Interviewer: What is the target, and where does the binder sit on it?

Designer: The target is a bacterial shikimate kinase. The site is mostly helical, with contributions from a strand and a loop, and the design is a 67-residue minibinder. All structures and binding effects here are computed, so experiments might show something different.

Interviewer: The target sequence is: MIQKKSNIILIGMPGSGKSTVGVILAKTLGMEFVDTDILIQSAENRTLQTIVDNEGHIVLREIEERVLLTVDHKKHIVATGGSAAYSEAAMLHLKEDGIIVFLHADLAALCARIHNYETRGIAKRPEQSFDDLFAERLALYKKYADITILSSEISQDDVVETVIREVEKYDFRAEKS

The starting binder is: GIEMTDEILRELEEWFEEQLEKYAGGNEEMLEMLFDLMDDLLEIFSDRTARRFRRFRNRAYRRYMGR

The first trial is L12Q. What does that leucine do?

Designer: Leu12, in the binder's first helix, rests against target Val23 and Lys27. With glutamine, the design is predicted to bind much more weakly. No reliable bound structure emerges, but a polar amide probably makes a poor partner for valine and the hydrocarbon stem of lysine.

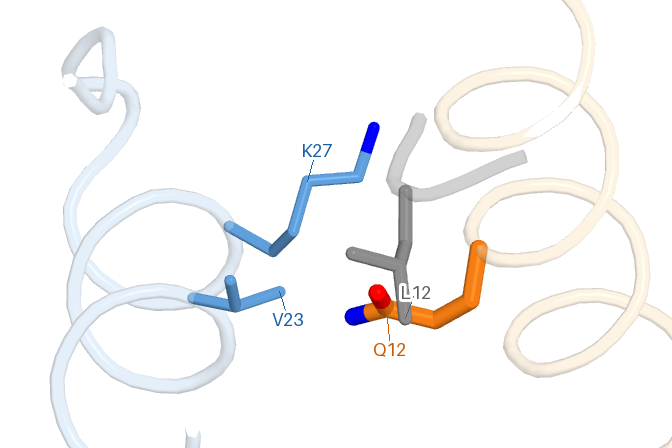
L12Q beside target Val23 and Lys27, with the old side chain gray, the new one orange and target residues blue. These views use one predicted model apiece and draw its polar contacts as dashes; the description keeps to bonds found in a majority of the models.

Interviewer: What about I8F, a turn earlier?

Designer: Binder Ile8 touches target Lys27 and Thr28. Phenylalanine is predicted to weaken binding. The binder's placement becomes uncertain, perhaps because a rigid ring is too bulky for this spot.

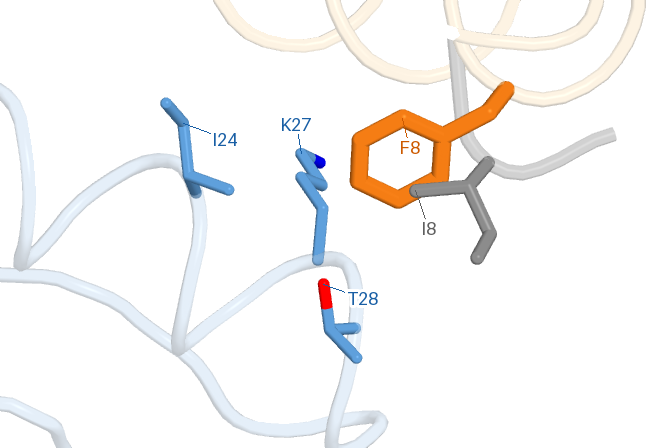
I8F with target Ile24, Lys27 and Thr28.

Interviewer: And L12K together with E29I?

Designer: Binder Leu12 lies on target Val23 and Lys27, while Glu29, in the binder's second helix, only grazes target Arg46 and Thr47. The pair is predicted to be strongly deleterious, and gives no trustworthy complex. The effects cannot be separated, though L12Q makes the loss of leucine a suspect, and a positive charge beside target Lys27 could add repulsion.

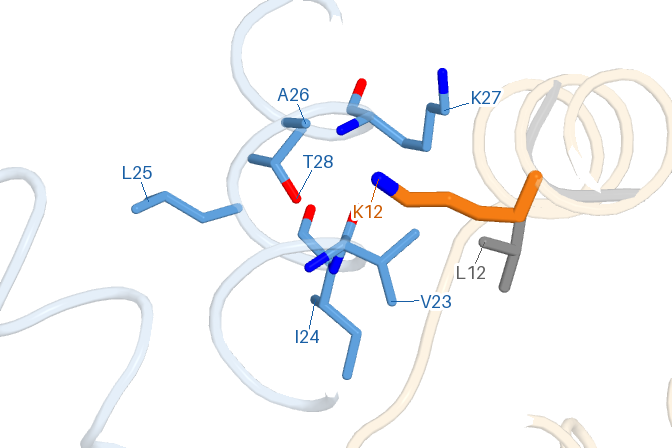
L12K overlaid on the earlier design's structure, with target residues including Val23, Ile24 and Lys27.

Interviewer: What does E29H do on its own?

Designer: It replaces that same glutamate at the fringe of target Arg46 and Thr47, and is predicted to be neutral. The histidine hydrogen-bonds to target Gln41 and leans on Thr47. Such contacts at the rim may only repay the cost of displacing water, and the starting design remains the best design so far.

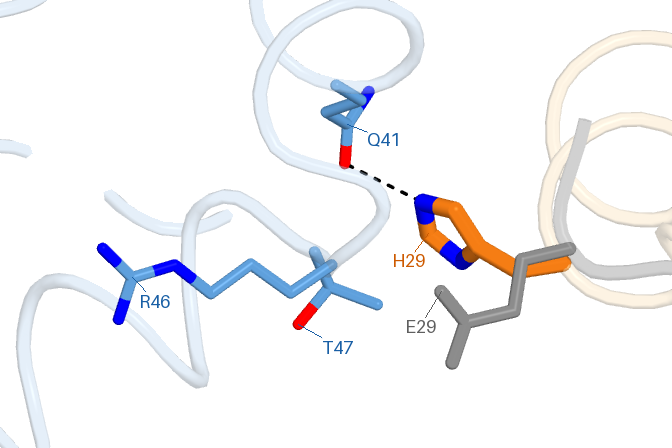
E29H with target Gln41, Arg46 and Thr47.

Interviewer: How does L41F fare?

Designer: Leu41, in the binder's second helix, nestles among target Thr20, Val23 and Ile24. Phenylalanine is predicted to weaken binding greatly. There is no dependable structure to inspect, but since both side chains are hydrophobic, size or shape is the likely problem.

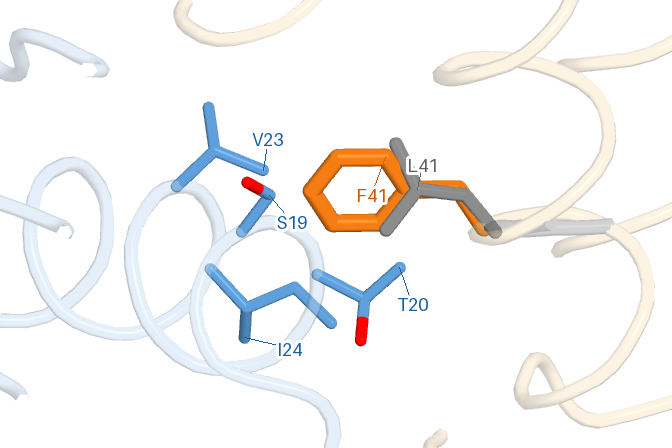
L41F overlaid on the earlier design's structure, with target Ser19, Thr20, Val23 and Ile24.

Interviewer: What happens with E29Q and L41H combined?

Designer: Binder Glu29 skims target Arg46 and Thr47, and binder Leu41 covers target Thr20, Val23 and Ile24. This variant is predicted to bind more weakly, and its contacts are unresolved. A polar ring may fit that largely nonpolar patch poorly, although neither substitution appears alone.

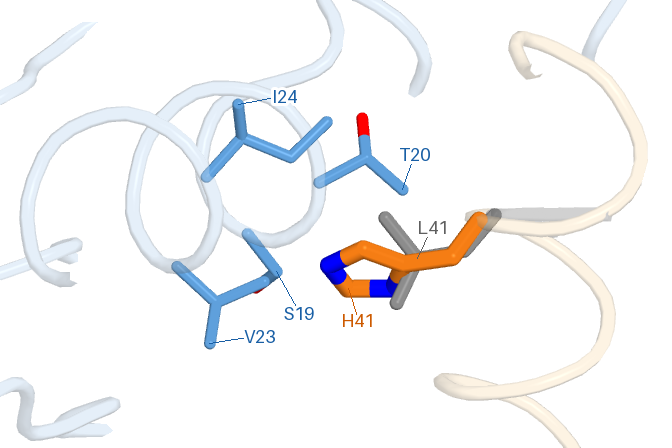
L41H overlaid on the earlier design's structure, with target Ser19, Thr20, Val23 and Ile24.

Interviewer: And E29P?

Designer: Again the outgoing glutamate has only a glancing contact with target Arg46 and Thr47. Proline is predicted to strengthen binding greatly, and this becomes the best design so far. Binder Pro29 sits against target Thr47, and binder Met33 gains a contact with target Asp37.

Position 29 is near the start of the binder's second helix, where proline can restrict the backbone without breaking helical hydrogen bonds. Histidine also reaches target Thr47, with no predicted gain, so backbone shape may matter more than that contact.

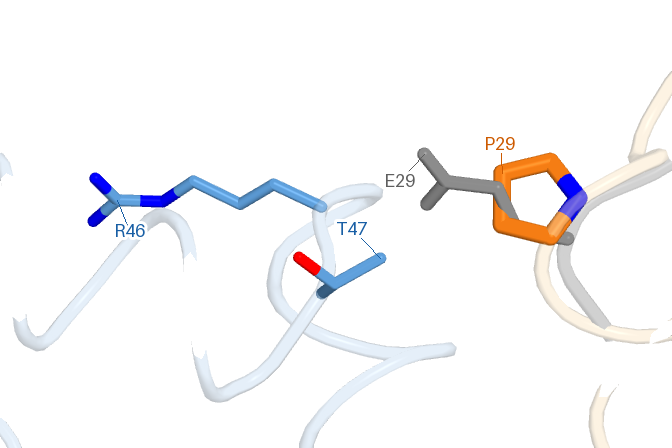
E29P with target Arg46 and Thr47.

Interviewer: With Pro29 carried forward, what does L37M do?

Designer: Leu37, in the binder's second helix, meets target Ser19 and Thr20. Methionine is predicted to be deleterious. It keeps target Ser19 and reaches Val23 and Phe33, but leaves Thr20, while binder Met33 loses target Gln41. Leucine's branched shape probably fits better than a longer, more flexible chain, even one that finds new partners.

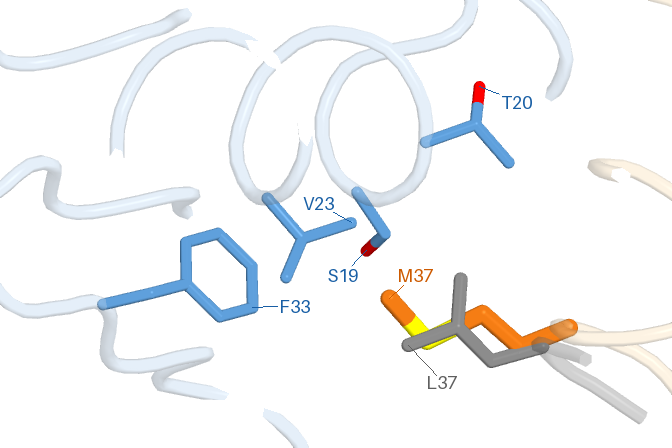
L37M with target Ser19, Thr20, Val23 and Phe33.

Interviewer: What about L37T at the same position?

Designer: This replaces the same leucine over target Ser19 and Thr20, and the design is predicted to bind much more weakly. It cannot be placed with confidence. Threonine is shorter, more polar and less favorable in a helix, so it may leave a gap or unsettle the backbone. Both substitutions suggest a close fit to leucine.

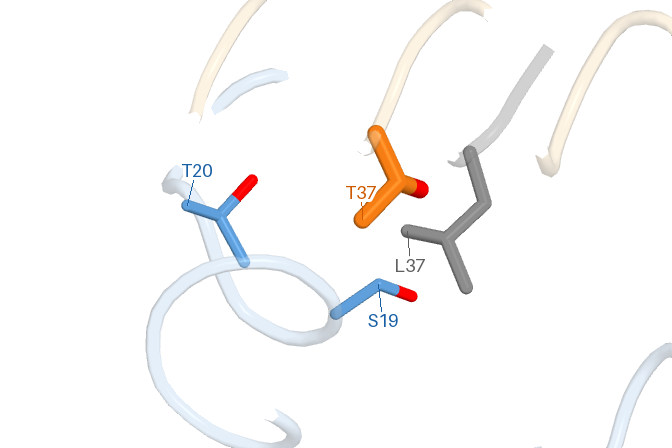
L37T with target Ser19 and Thr20.

Interviewer: Back in the binder's first helix, how does E11D fare?

Designer: Binder Glu11 just brushes target Lys27. Aspartate is predicted to leave binding about the same, and is not kept. It also only brushes that lysine, as seems reasonable for a shorter side chain of the same charge. Binder Ile2 and Ile44 both pick up target Ile24, without a predicted benefit.

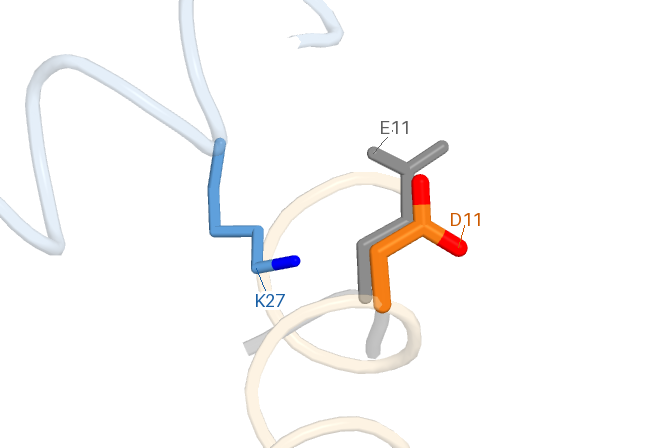
E11D with target Lys27.

Interviewer: What does I8Q do?

Designer: In the best design so far, binder Ile8 lies against target Lys27. With glutamine, the design is predicted to bind much more tightly, so the substitution is kept. Binder Gln8 makes only faint contact with target Lys27 and Thr28, and binder Ile2 settles onto target Ile24.

The contacts do not explain so large a gain, since that last one also appears with E11D. Perhaps a flexible, polar side chain can turn toward water and let its neighbors settle, whereas isoleucine and especially phenylalanine crowd them.

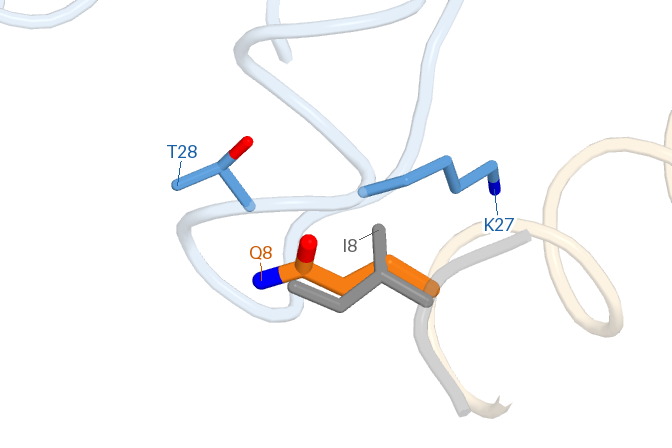
I8Q with target Lys27 and Thr28.

Interviewer: The binder now carries Gln8 and Pro29. What about W15D?

Designer: Trp15, in the binder's first helix, presses against target Lys27 and Phe33 and hydrogen-bonds to the backbone of that phenylalanine. Aspartate is predicted to be strongly deleterious, and no clear binding arrangement remains. A small, charged side chain offers neither the broad ring nor its hydrogen-bond donor, which probably accounts for the loss.

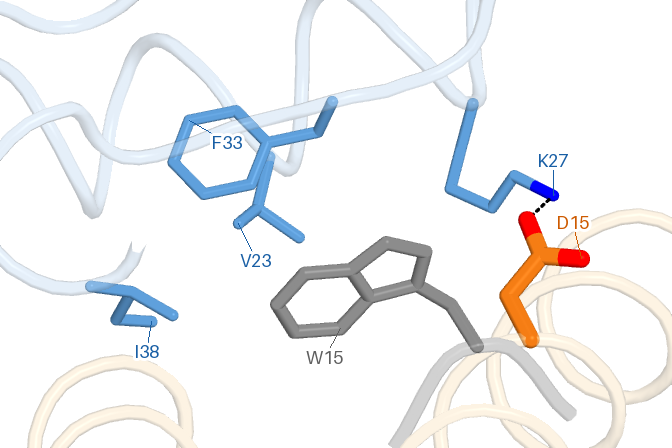
W15D with target Val23, Lys27, Phe33 and Ile38.

Interviewer: And E21R?

Designer: Glu21, farther along the same binder helix, has no consistent contact with the target. Reversing its charge is predicted to be neutral, so glutamate stays. Arginine finds no steady partner either, presumably because the position is too far from the interface.

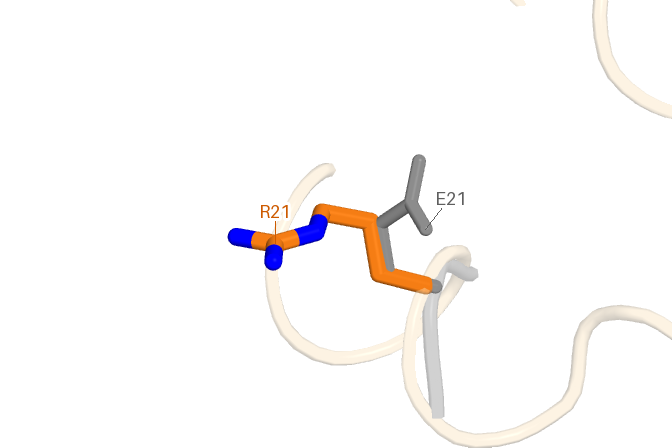
E21R, with no target residue near enough to be drawn.

Interviewer: What happens when G1T comes with L12Q?

Designer: Gly1, in the binder's opening loop, makes a backbone hydrogen bond to target Asp157, and binder Leu12 still covers target Val23 and Lys27. Together the substitutions are predicted to weaken binding sharply, leaving no reliable contacts to read. L12Q alone has a similar predicted effect on the starting design, so it could be sufficient here. The threonine's own effect is unknown.

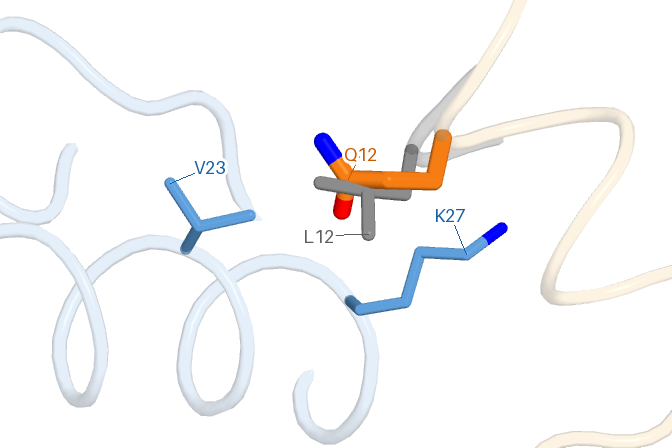
L12Q with target Val23 and Lys27.

Interviewer: How about M4F, in that same loop?

Designer: Binder Met4 lies across target Ile24 and Lys27. The phenylalanine variant is predicted to bind far more weakly, and its position on the target is uncertain. Methionine can bend to follow a surface, which a flat, rigid ring may be unable to do here.

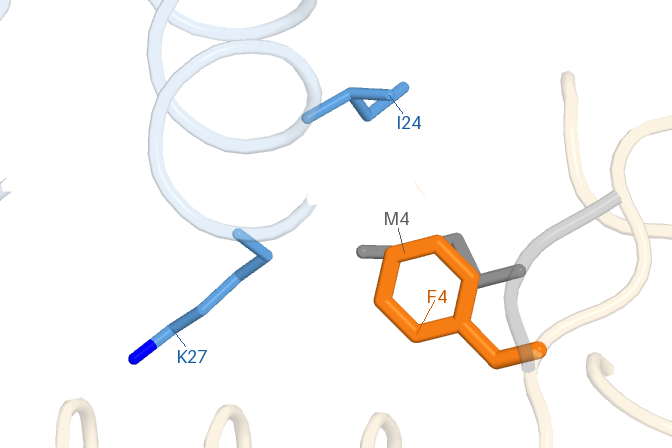
M4F with target Ile24 and Lys27.

Interviewer: And E11S together with A24S?

Designer: Both are in the binder's first helix, where Glu11 hardly reaches target Lys27 and Ala24 has no steady target partner. The pair is predicted to be beneficial, and both are carried forward. Binder Ser11 hydrogen-bonds to target Lys27, while binder Ser24 still makes no consistent contact.

A well-placed hydroxyl may serve that lysine better than the loosely engaged charge of glutamate or aspartate. Still, the substitutions come together, so neither can take the credit alone.

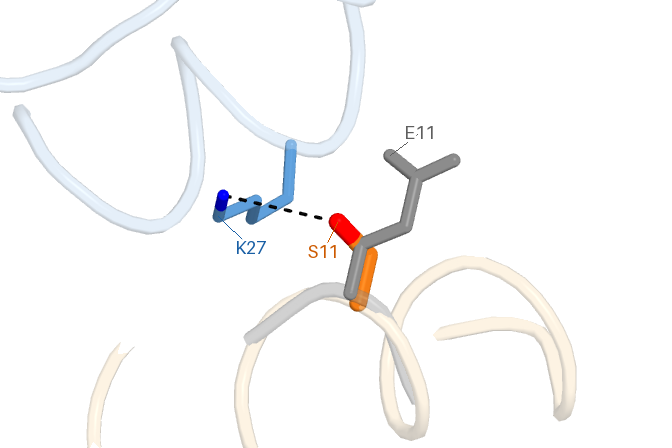
E11S with target Lys27.

Interviewer: Which design is best overall?

Designer: The one carrying I8Q, E11S, A24S and E29P. It is predicted to bind much more tightly than the starting design, and its interface is modelled with confidence.

Its sequence is: GIEMTDEQLRSLEEWFEEQLEKYSGGNEPMLEMLFDLMDDLLEIFSDRTARRFRRFRNRAYRRYMGR

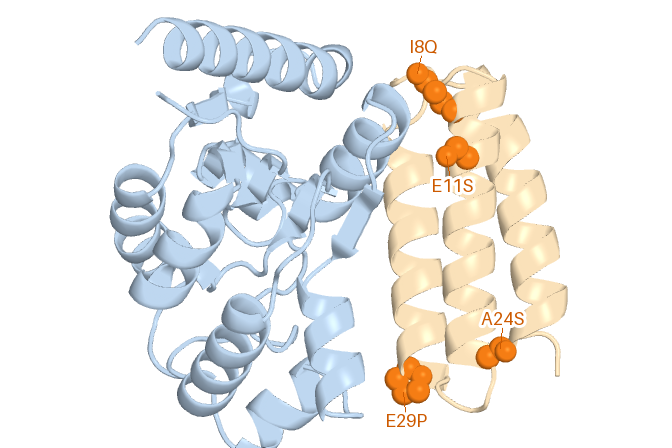
The whole final complex, with the target pale blue, the binder pale orange and side chains that differ from the start as orange spheres.

Interviewer: So what does this target want from a binder?

Designer: The predictions favor closely fitted hydrophobic side chains along the target helix running through Ser19, Thr20, Val23, Ile24 and Lys27, and on neighboring Phe33. On the binder, that means leucines at 12, 37 and 41, a flexible methionine at 4 and tryptophan at 15. Binder Tyr23, Met30 and Met33 cover a second patch around target Ile38, and binder Ile2, Ile44 and Phe45 gather on target Ile24, though no trial changes these residues.

At the binder's edges, the predictions favor proline at 29, near a helix start, and polar glutamine at 8. They also favor serine at 11, within hydrogen-bonding reach of target Lys27, at least alongside serine at 24. They argue against polar or charged replacements for the binder's central leucines and tryptophan, against methionine at 37, and against phenylalanine at 4, 8 or 41. In these models, a hydrophobic side chain also needs the shape that its part of the target can accommodate.